# Design review: a minibinder against FliT

The starting design was a helical minibinder of 79 residues, set against the flagellar protein FliT from Gammaproteobacteria. Every structure and every effect on binding described here was predicted by computer, and none was measured.

Target sequence: MSVGVWKPGGDAESRVVSPVLLDRFRQLANELSGAVDAGMLDAAELANENWVMTAGPTAWEAARALDSDTAISLVRLFTLLEEQVSGWEAGNKSPVISLVKILKERGDLEADLRKWIKSNTKNRYLPNGSAL

Starting binder sequence: PPLLTDEERDEIEDVILRLPKEMQRRLWAIAFSVPFEEISPEIADAVNRLVIEEFKANGQENASPEDRATMERLWRKVQ

The two are predicted to dock like this:
Amino acid sequence: MSVGVWKPGGDAESRVVSPVLLDRFRQLANELSGAVDAGMLDAAELANENWVMTAGPTAWEAARALDSDTAISLVRLFTLLEEQVSGWEAGNKSPVISLVKILKERGDLEADLRKWIKSNTKNRYLPNGSAL
Amino acid sequence: PPLLTDEERDEIEDVILRLPKEMQRRLWAIAFSVPFEEISPEIADAVNRLVIEEFKANGQENASPEDRATMERLWRKVQ
């Protein structure tokens, strides 16, 4: 069992991304500051948190409290982490899918961001997931 | 398989993203009306029809002639 995060029990007790963890990722995303090279990020501090890349949409409910600018910065972060940093592979449960859905629901997804995601990933599920 | 290709779905999304924010929210709400894990090709086709219908009913006035032509073409294809 991981350090106090992975809960025992049934399906309703899957890991969730806490507001504290979201803020740590927000700080990491701020270090990118528009760059396209995530390999130089100080991601070692968060290396044990790569489980978020396969946690799925239920784990990301706390992200609904993020403002859209923060959600956008996290979209960029997780897109680049998957492509550039070993151990951060995702797939159809990528945080990008959940964050983009939040932006779409708000009307805050920009065409430039959508194009940027597609240009910076080999993950065929980004940004929409496996259907539609 | 779904009647629209991935590239054609991208065309719909590009049209949506050029609309006013409120219209975008309405169209995305339709797109998300069926849980992801429940989507079959037939359901995907039905959802795409509903999105295009809503665009035609309430969004066309805010769209370029090119985007309206795109949605009309895709409408015919998803019948």

The binder sat on the target mainly through its first two helices. On helix 1, D10, E13 and D14 formed salt bridges with target R114. D10 also paired with target K118, while E13 paired with target K104 and hydrogen-bonded to target N128. Binder L17 lay against target L109, A111 and R114.

On helix 2, K21 formed a salt bridge with target D108, and R25, W28 and F32 rested along target K101, K104, E105 and R106. In the following loop, binder F36 and I39 reached G129 and A131 in the target's C-terminal tail. Each variant was made from the best design so far, the incumbent, and compared with it.

## 1. E22P

E22P left the modelled interaction about as strong as before, and the starting design remained the incumbent. Position 22, on binder helix 2, had no steady contact with the target as either glutamate or proline. Proline often disrupts helices, but it can be tolerated near their beginning, as it apparently was here. Elsewhere, binder R9 came near the like charge of target R124, without evident cost.

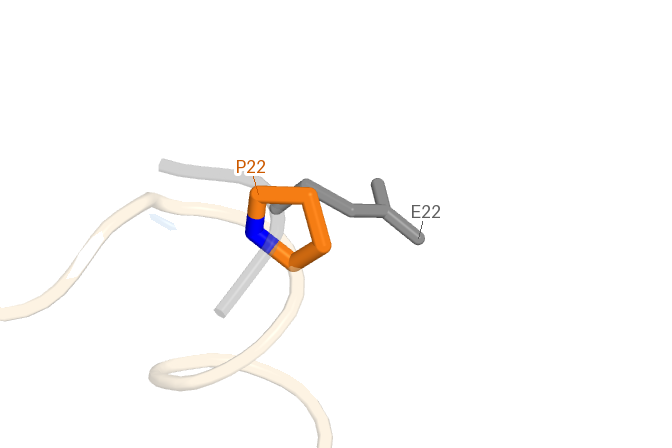
E22P, with no target residue close enough to draw; in the close-ups the old side chain is gray, the new one orange and target residues blue. Here and below, any dashes link polar atoms that lie close in one sampled model; the discussion ignores those that don't recur across predictions.

## 2. Q24E/R25D/V47I

With Q24E/R25D/V47I, the modelled interaction became far weaker. The variant could not be placed reliably on the target, so its contacts were unknown. In the incumbent, binder Q24 had grazed target G107 and L109, binder R25 had lain against target E105 and R106, and V47 on helix 3 had made no steady contact. Adding acids near target E105 and D108 may have caused repulsion, although no mutation was tested separately.

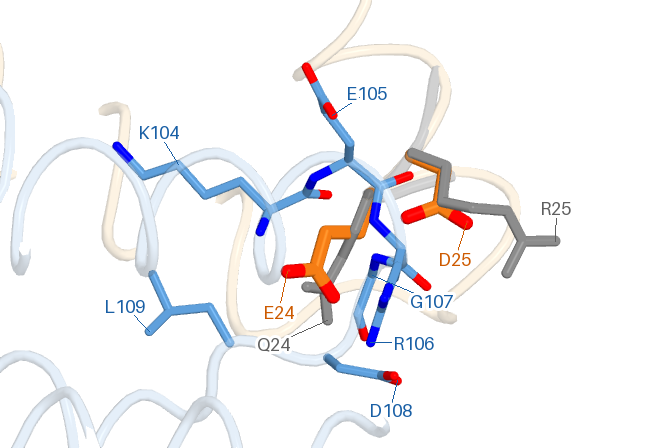
Q24E and R25D, laid onto the earlier design's pose beside target residues K104 through L109.

## 3. K21D

K21D alone made the modelled interaction far weaker and left the binder without a dependable pose. The lysine on helix 2 had reached over target G107 to form a salt bridge with target D108. Aspartate is much shorter and carries the opposite charge, so it probably replaced an attraction with a repulsion.

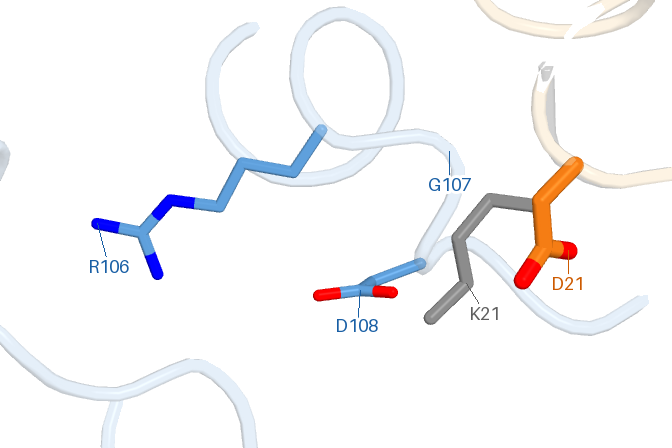
K21D, laid onto the earlier design's pose near target R106, G107 and D108.

## 4. D10H

The modelled interaction weakened with D10H. On binder helix 1, the aspartate had formed salt bridges with target R114 and K118. Histidine still leaned against R114 but formed no salt bridge, as expected of a mostly neutral side chain. A new contact between binder F32 and target S130 did not compensate, which suggested that the negative charge at position 10 was useful.

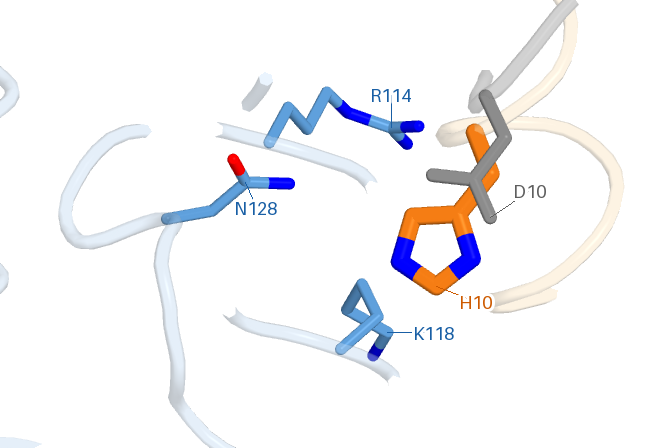
D10H with target R114, K118 and N128.

## 5. R25D/W28Y/F32D

R25D/W28Y/F32D gave a far weaker modelled interaction, with no trustworthy placement of the binder. All three positions lay along the face of helix 2 that had covered target K101, K104, E105 and R106. The mutations shrank each side chain and put acids on either side of target E105. Lost surface and charge repulsion were both plausible causes, but the damage could not be assigned to one position.

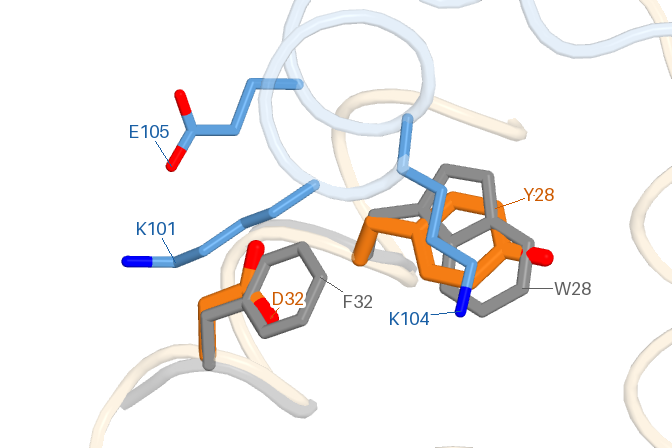
W28Y and F32D, laid onto the earlier design's pose beside target K101, K104 and E105.

## 6. E13R/Q24W/F32W

For E13R/Q24W/F32W, the modelled interaction was far weaker and the pose uncertain. Binder E13 had linked target K104, R114 and N128, so arginine there would have brought a positive charge into an already positive patch. The tryptophans added bulk to helix 2, where Q24 had skimmed target G107 and L109 and F32 had covered target K101, K104 and E105. Either the charge reversal or crowding could have been responsible.

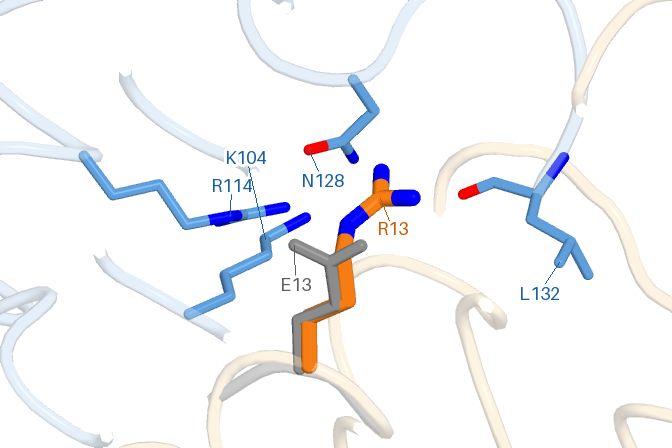
E13R, laid onto the earlier design's pose among target K104, R114, N128 and L132.

## 7. R25Q

R25Q strengthened the modelled interaction and became the incumbent. The arginine on helix 2 had rested against target E105 and R106 without forming a salt bridge. Glutamine hydrogen-bonded to the backbone of target E105 and lay against target R106 and G107. Its neutral amide seemed to suit this spot, perhaps because it could engage the backbone without placing another positive charge beside R106.

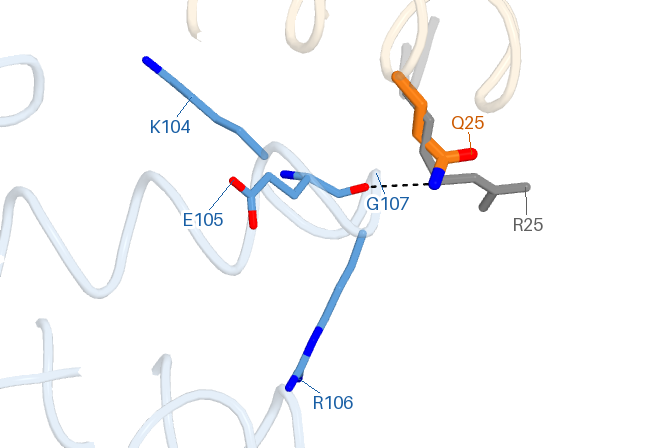
R25Q with target K104, E105, R106 and G107.

## 8. Q60A

Q60A made no appreciable difference to the modelled interaction and was not carried forward. Neither glutamine nor alanine at this position on binder helix 3 made steady contact with the target, so shortening the side chain had little to disturb.

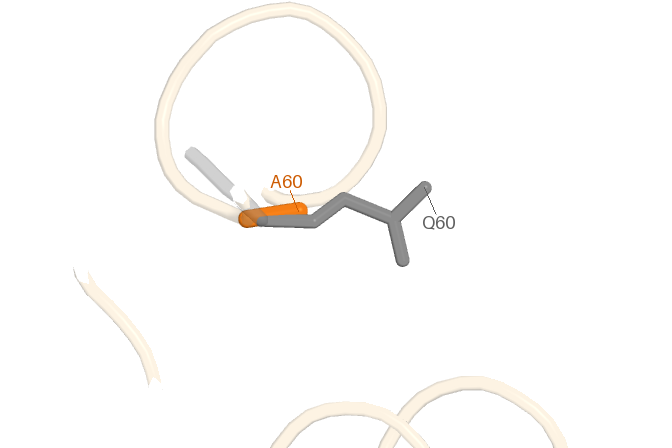
Q60A, with no target residue close enough to draw.

## 9. E13Y/D14E/Q25R

Combining E13Y/D14E/Q25R made the modelled interaction far weaker, and no reliable pose emerged. Tyrosine removed the charge with which binder E13 had paired with target K104 and R114. D14E kept its charge but lengthened another partner of R114, while Q25R undid the glutamine that had bonded to the backbone of target E105. Since the starting design had docked with R25, the helix 1 mutations were the likelier cause of the lost pose.

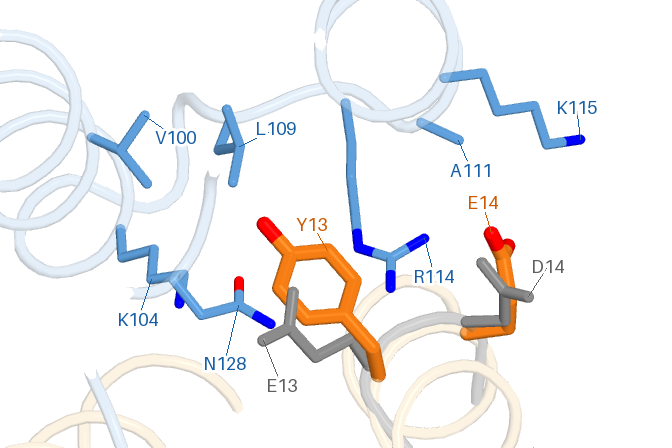
E13Y and D14E, with target residues including K104, R114, K115 and N128.

## 10. E13H/K21Y/V51M

The modelled interaction was far weaker for E13H/K21Y/V51M, whose position on the target could not be predicted with confidence. The variant removed the charges behind the salt bridges from binder E13 to target K104 and R114, and from binder K21 to target D108. V51 on helix 3 had made no steady target contact. Losing charge pairing on both interface helices was a reasonable explanation, though an effect of V51M on the fold could not be excluded.

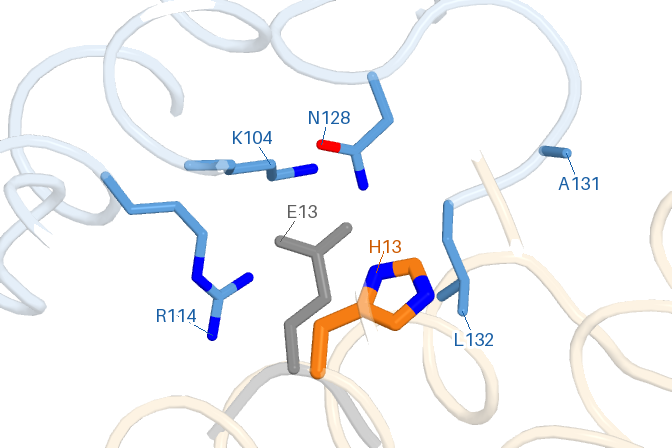
E13H, laid onto the earlier design's pose near target K104, R114, N128, A131 and L132.

## 11. F32M

F32M produced a stronger modelled interaction and replaced the incumbent, keeping Q25. On helix 2, methionine retained the phenylalanine's contacts with target K101 and K104 but no longer touched target E105. A flexible nonpolar chain may have fitted the hydrocarbon stems of those lysines better than a rigid ring.

Contacts also changed farther away. Binder R9 and P41 met target L132, and R9 hydrogen-bonded to its backbone. Meanwhile, binder E13 lost its salt bridge with target K104, and binder D10 no longer lay closely against target K118. The gain may therefore have come partly from a better hold on the target's tail.

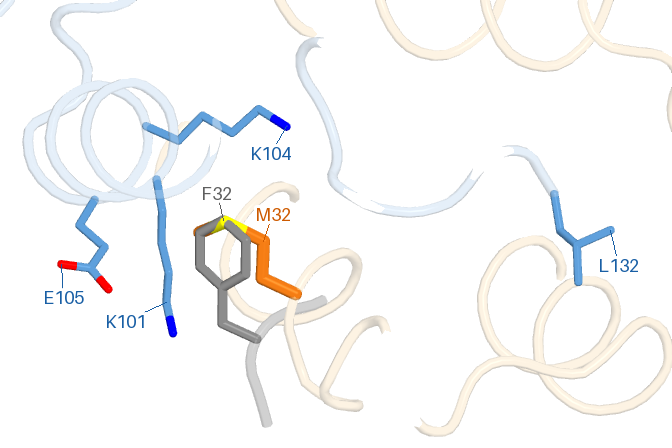
F32M with target K101, K104, E105 and L132.

## 12. Q25R/F36Y/S40N

Q25R/F36Y/S40N strengthened the modelled interaction, and all three mutations passed into the new incumbent alongside M32. In the binder loop, F36 had by then been lying against target N92, I97 and G129. Tyrosine kept those contacts and added a hydrogen bond to the backbone of N92.

Binder N40, like the serine before it, only brushed target L132. The restored R25 stayed against target R106 and G107 but gave up glutamine's hydrogen bonds to the backbone of target E105 and R106. F36Y was the most plausible source of the gain, although it was not isolated and the result did not show that arginine had become preferable at position 25.

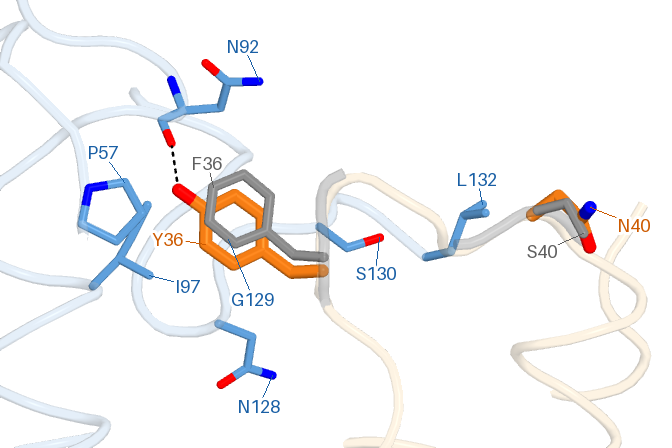
F36Y and S40N, with target residues including N92, I97, G129 and L132.

## 13. E13S/R25S/N40L

E13S/R25S/N40L left the modelled interaction far weaker. Binder S13 still touched target R114 but lacked the glutamate's salt bridge to it and hydrogen bond to target N128. Binder S25 only grazed target K104, E105 and G107, and L40 made no steady contact.

The pose shifted, and binder Y36 lost its hydrogen bond to target N92. Binder I12 and A31 met target L132 as P2 and I39 left it, and binder E37 reached target P57. These new contacts apparently could not replace what the longer side chains had provided.

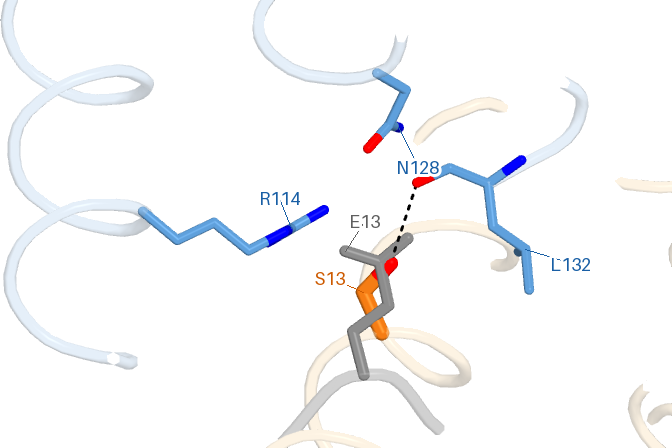
E13S with target R114, N128 and L132.

## 14. Y36M

Y36M weakened the modelled interaction. Methionine in the binder loop touched only target G129, losing the contacts with target N92 and I97 and the hydrogen bond to the N92 backbone. The hold on the tail also loosened: binder R9 lost its hydrogen bond to the backbone of target A131, and binder I39 and P41 left target L132. The result supported tyrosine here, without separating the value of its ring from that of its hydroxyl.

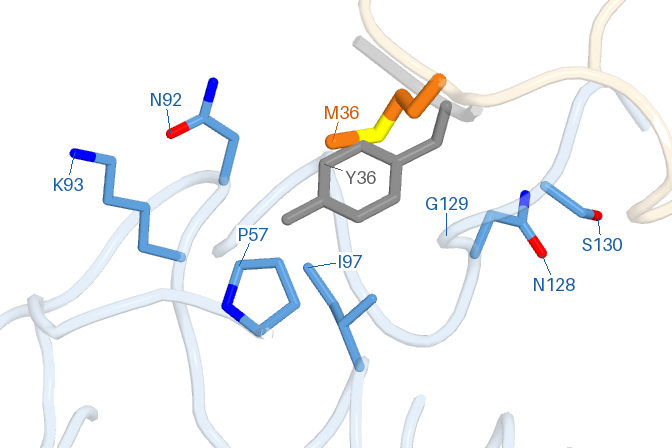
Y36M, with target residues including N92, K93, I97 and G129.

## 15. R9M/E13K/L17I

A far weaker modelled interaction followed R9M/E13K/L17I, all on helix 1. Binder K13 put a positive charge beside target R114, where glutamate had formed a salt bridge. M9 kept contact with target L132 but lost the hydrogen bond to the backbone of target A131. I17 preserved the leucine's contacts and added target E110. Binder P2, I39 and P41 also lost touch with target L132. Repulsion at position 13 was the clearest suspect, though the other mutations may have contributed.

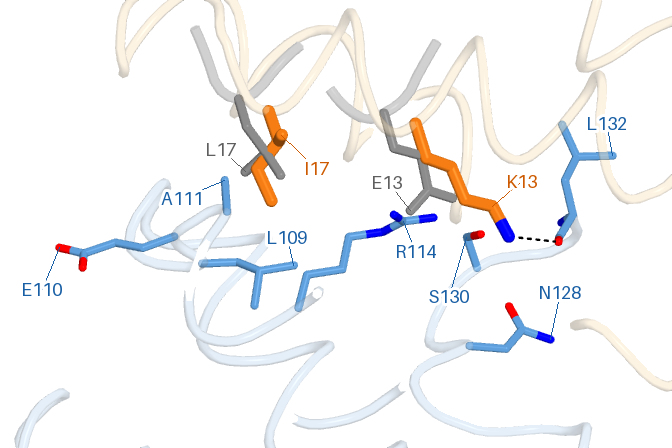
E13K and L17I, with target residues including L109, E110, A111, R114 and L132.

## 16. D10Y/K21Q/N40A

With D10Y/K21Q/N40A, the modelled interaction became far weaker. Binder Y10 lay against target R114 and K118 without the aspartate's salt bridges. Binder Q21 hydrogen-bonded to target D108 and the backbone of target R106, but lost the lysine's charge pairing. A40 made no steady contact, and binder R9 and P41 lost links to the target's tail. Together with D10H and K21D, this suggested that neutral contacts were poor substitutes for these salt bridges.

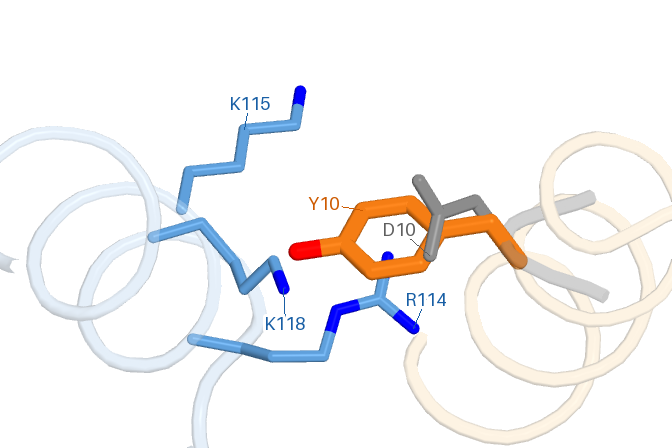
D10Y with target R114, K115 and K118.

## 17. R25W

On its own, R25W made the modelled interaction far weaker. Arginine on helix 2 had lain against target R106 and G107, whereas tryptophan touched only G107. A bulky, rigid ring may have fitted this polar turn less well than the flexible arginine or glutamine, but the small change in contacts did not fully explain so large a loss.

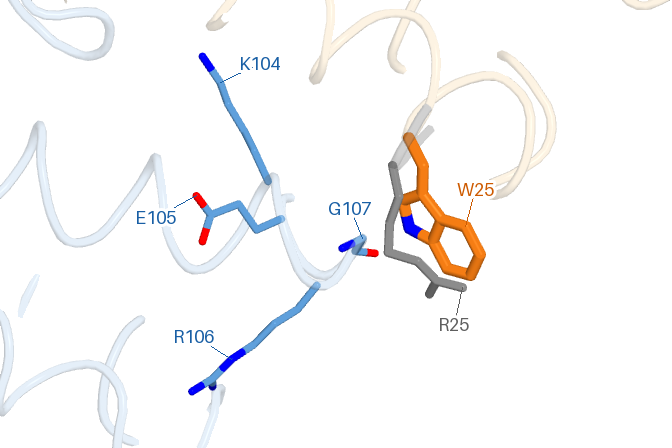
R25W with target K104, E105, R106 and G107.

## 18. P41E

The modelled interaction was essentially unchanged by P41E, so the incumbent stayed. At the start of binder helix 3, glutamate lay against target L132 just as proline had. That contact did not appear to require the proline ring.

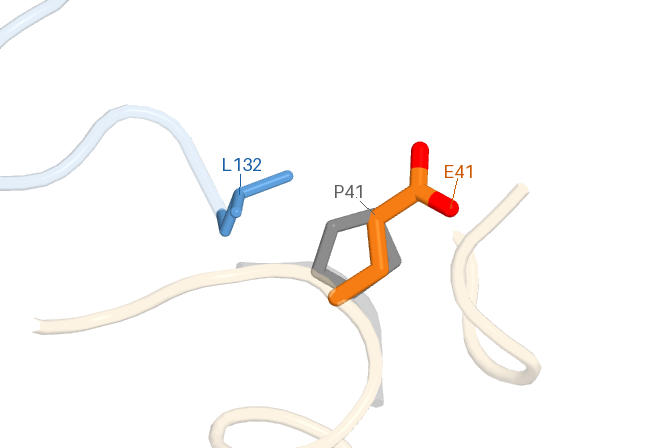
P41E with target L132.

## The best design

The best design was variant 12, which differed from the start by F32M/F36Y/S40N, with position 25 having returned to arginine. Its modelled interaction was far stronger than the starting design's, and its interface was predicted with confidence.

Final binder sequence: PPLLTDEERDEIEDVILRLPKEMQRRLWAIAMSVPYEEINPEIADAVNRLVIEEFKANGQENASPEDRATMERLWRKVQ

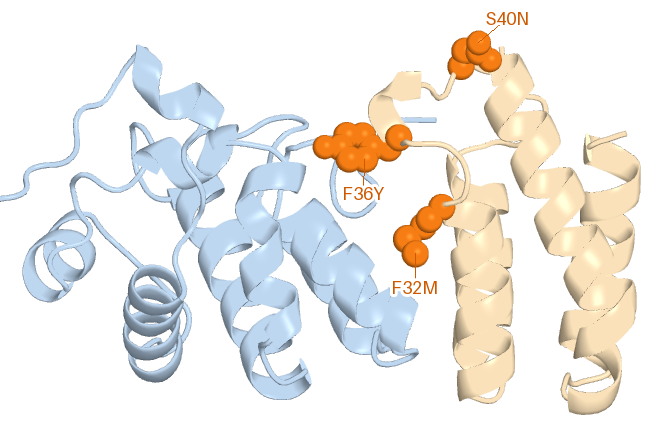
The whole final complex, with the target in pale blue, the binder in pale orange and side chains that differ from the start as orange spheres.

## What the predictions favored

The predictions favored complementary charges on both interface helices: acids at binder positions 10, 13 and 14 facing target R114 and K118, and lysine at 21 facing target D108. Single mutations supported D10 and K21 directly. Every variant that replaced E13 fared far worse, although each carried other mutations. Binder L17 and W28 supplied nonpolar contact with target L109, A111 and K104, but neither they nor D14 were tested alone.

At binder position 32, the predictions preferred methionine to phenylalanine against target K101 and K104. At 36 they favored tyrosine, which reached target I97 and the backbone of N92. Position 25 suited a flexible polar side chain, and glutamine beat arginine in the only direct comparison, leaving Q25 with M32 and Y36 as a promising untested combination. Contacts from binder R9, I39 and P41 to the target's tail accompanied the stronger modelled interactions, while the mutations tried at 22, 41 and 60 mattered little.

The predictions argued against removing or reversing the paired charges, placing tryptophan at 25, or giving up the aromatic residue at 36. Less certainly, they also disfavored adding acids to helix 2 near target E105.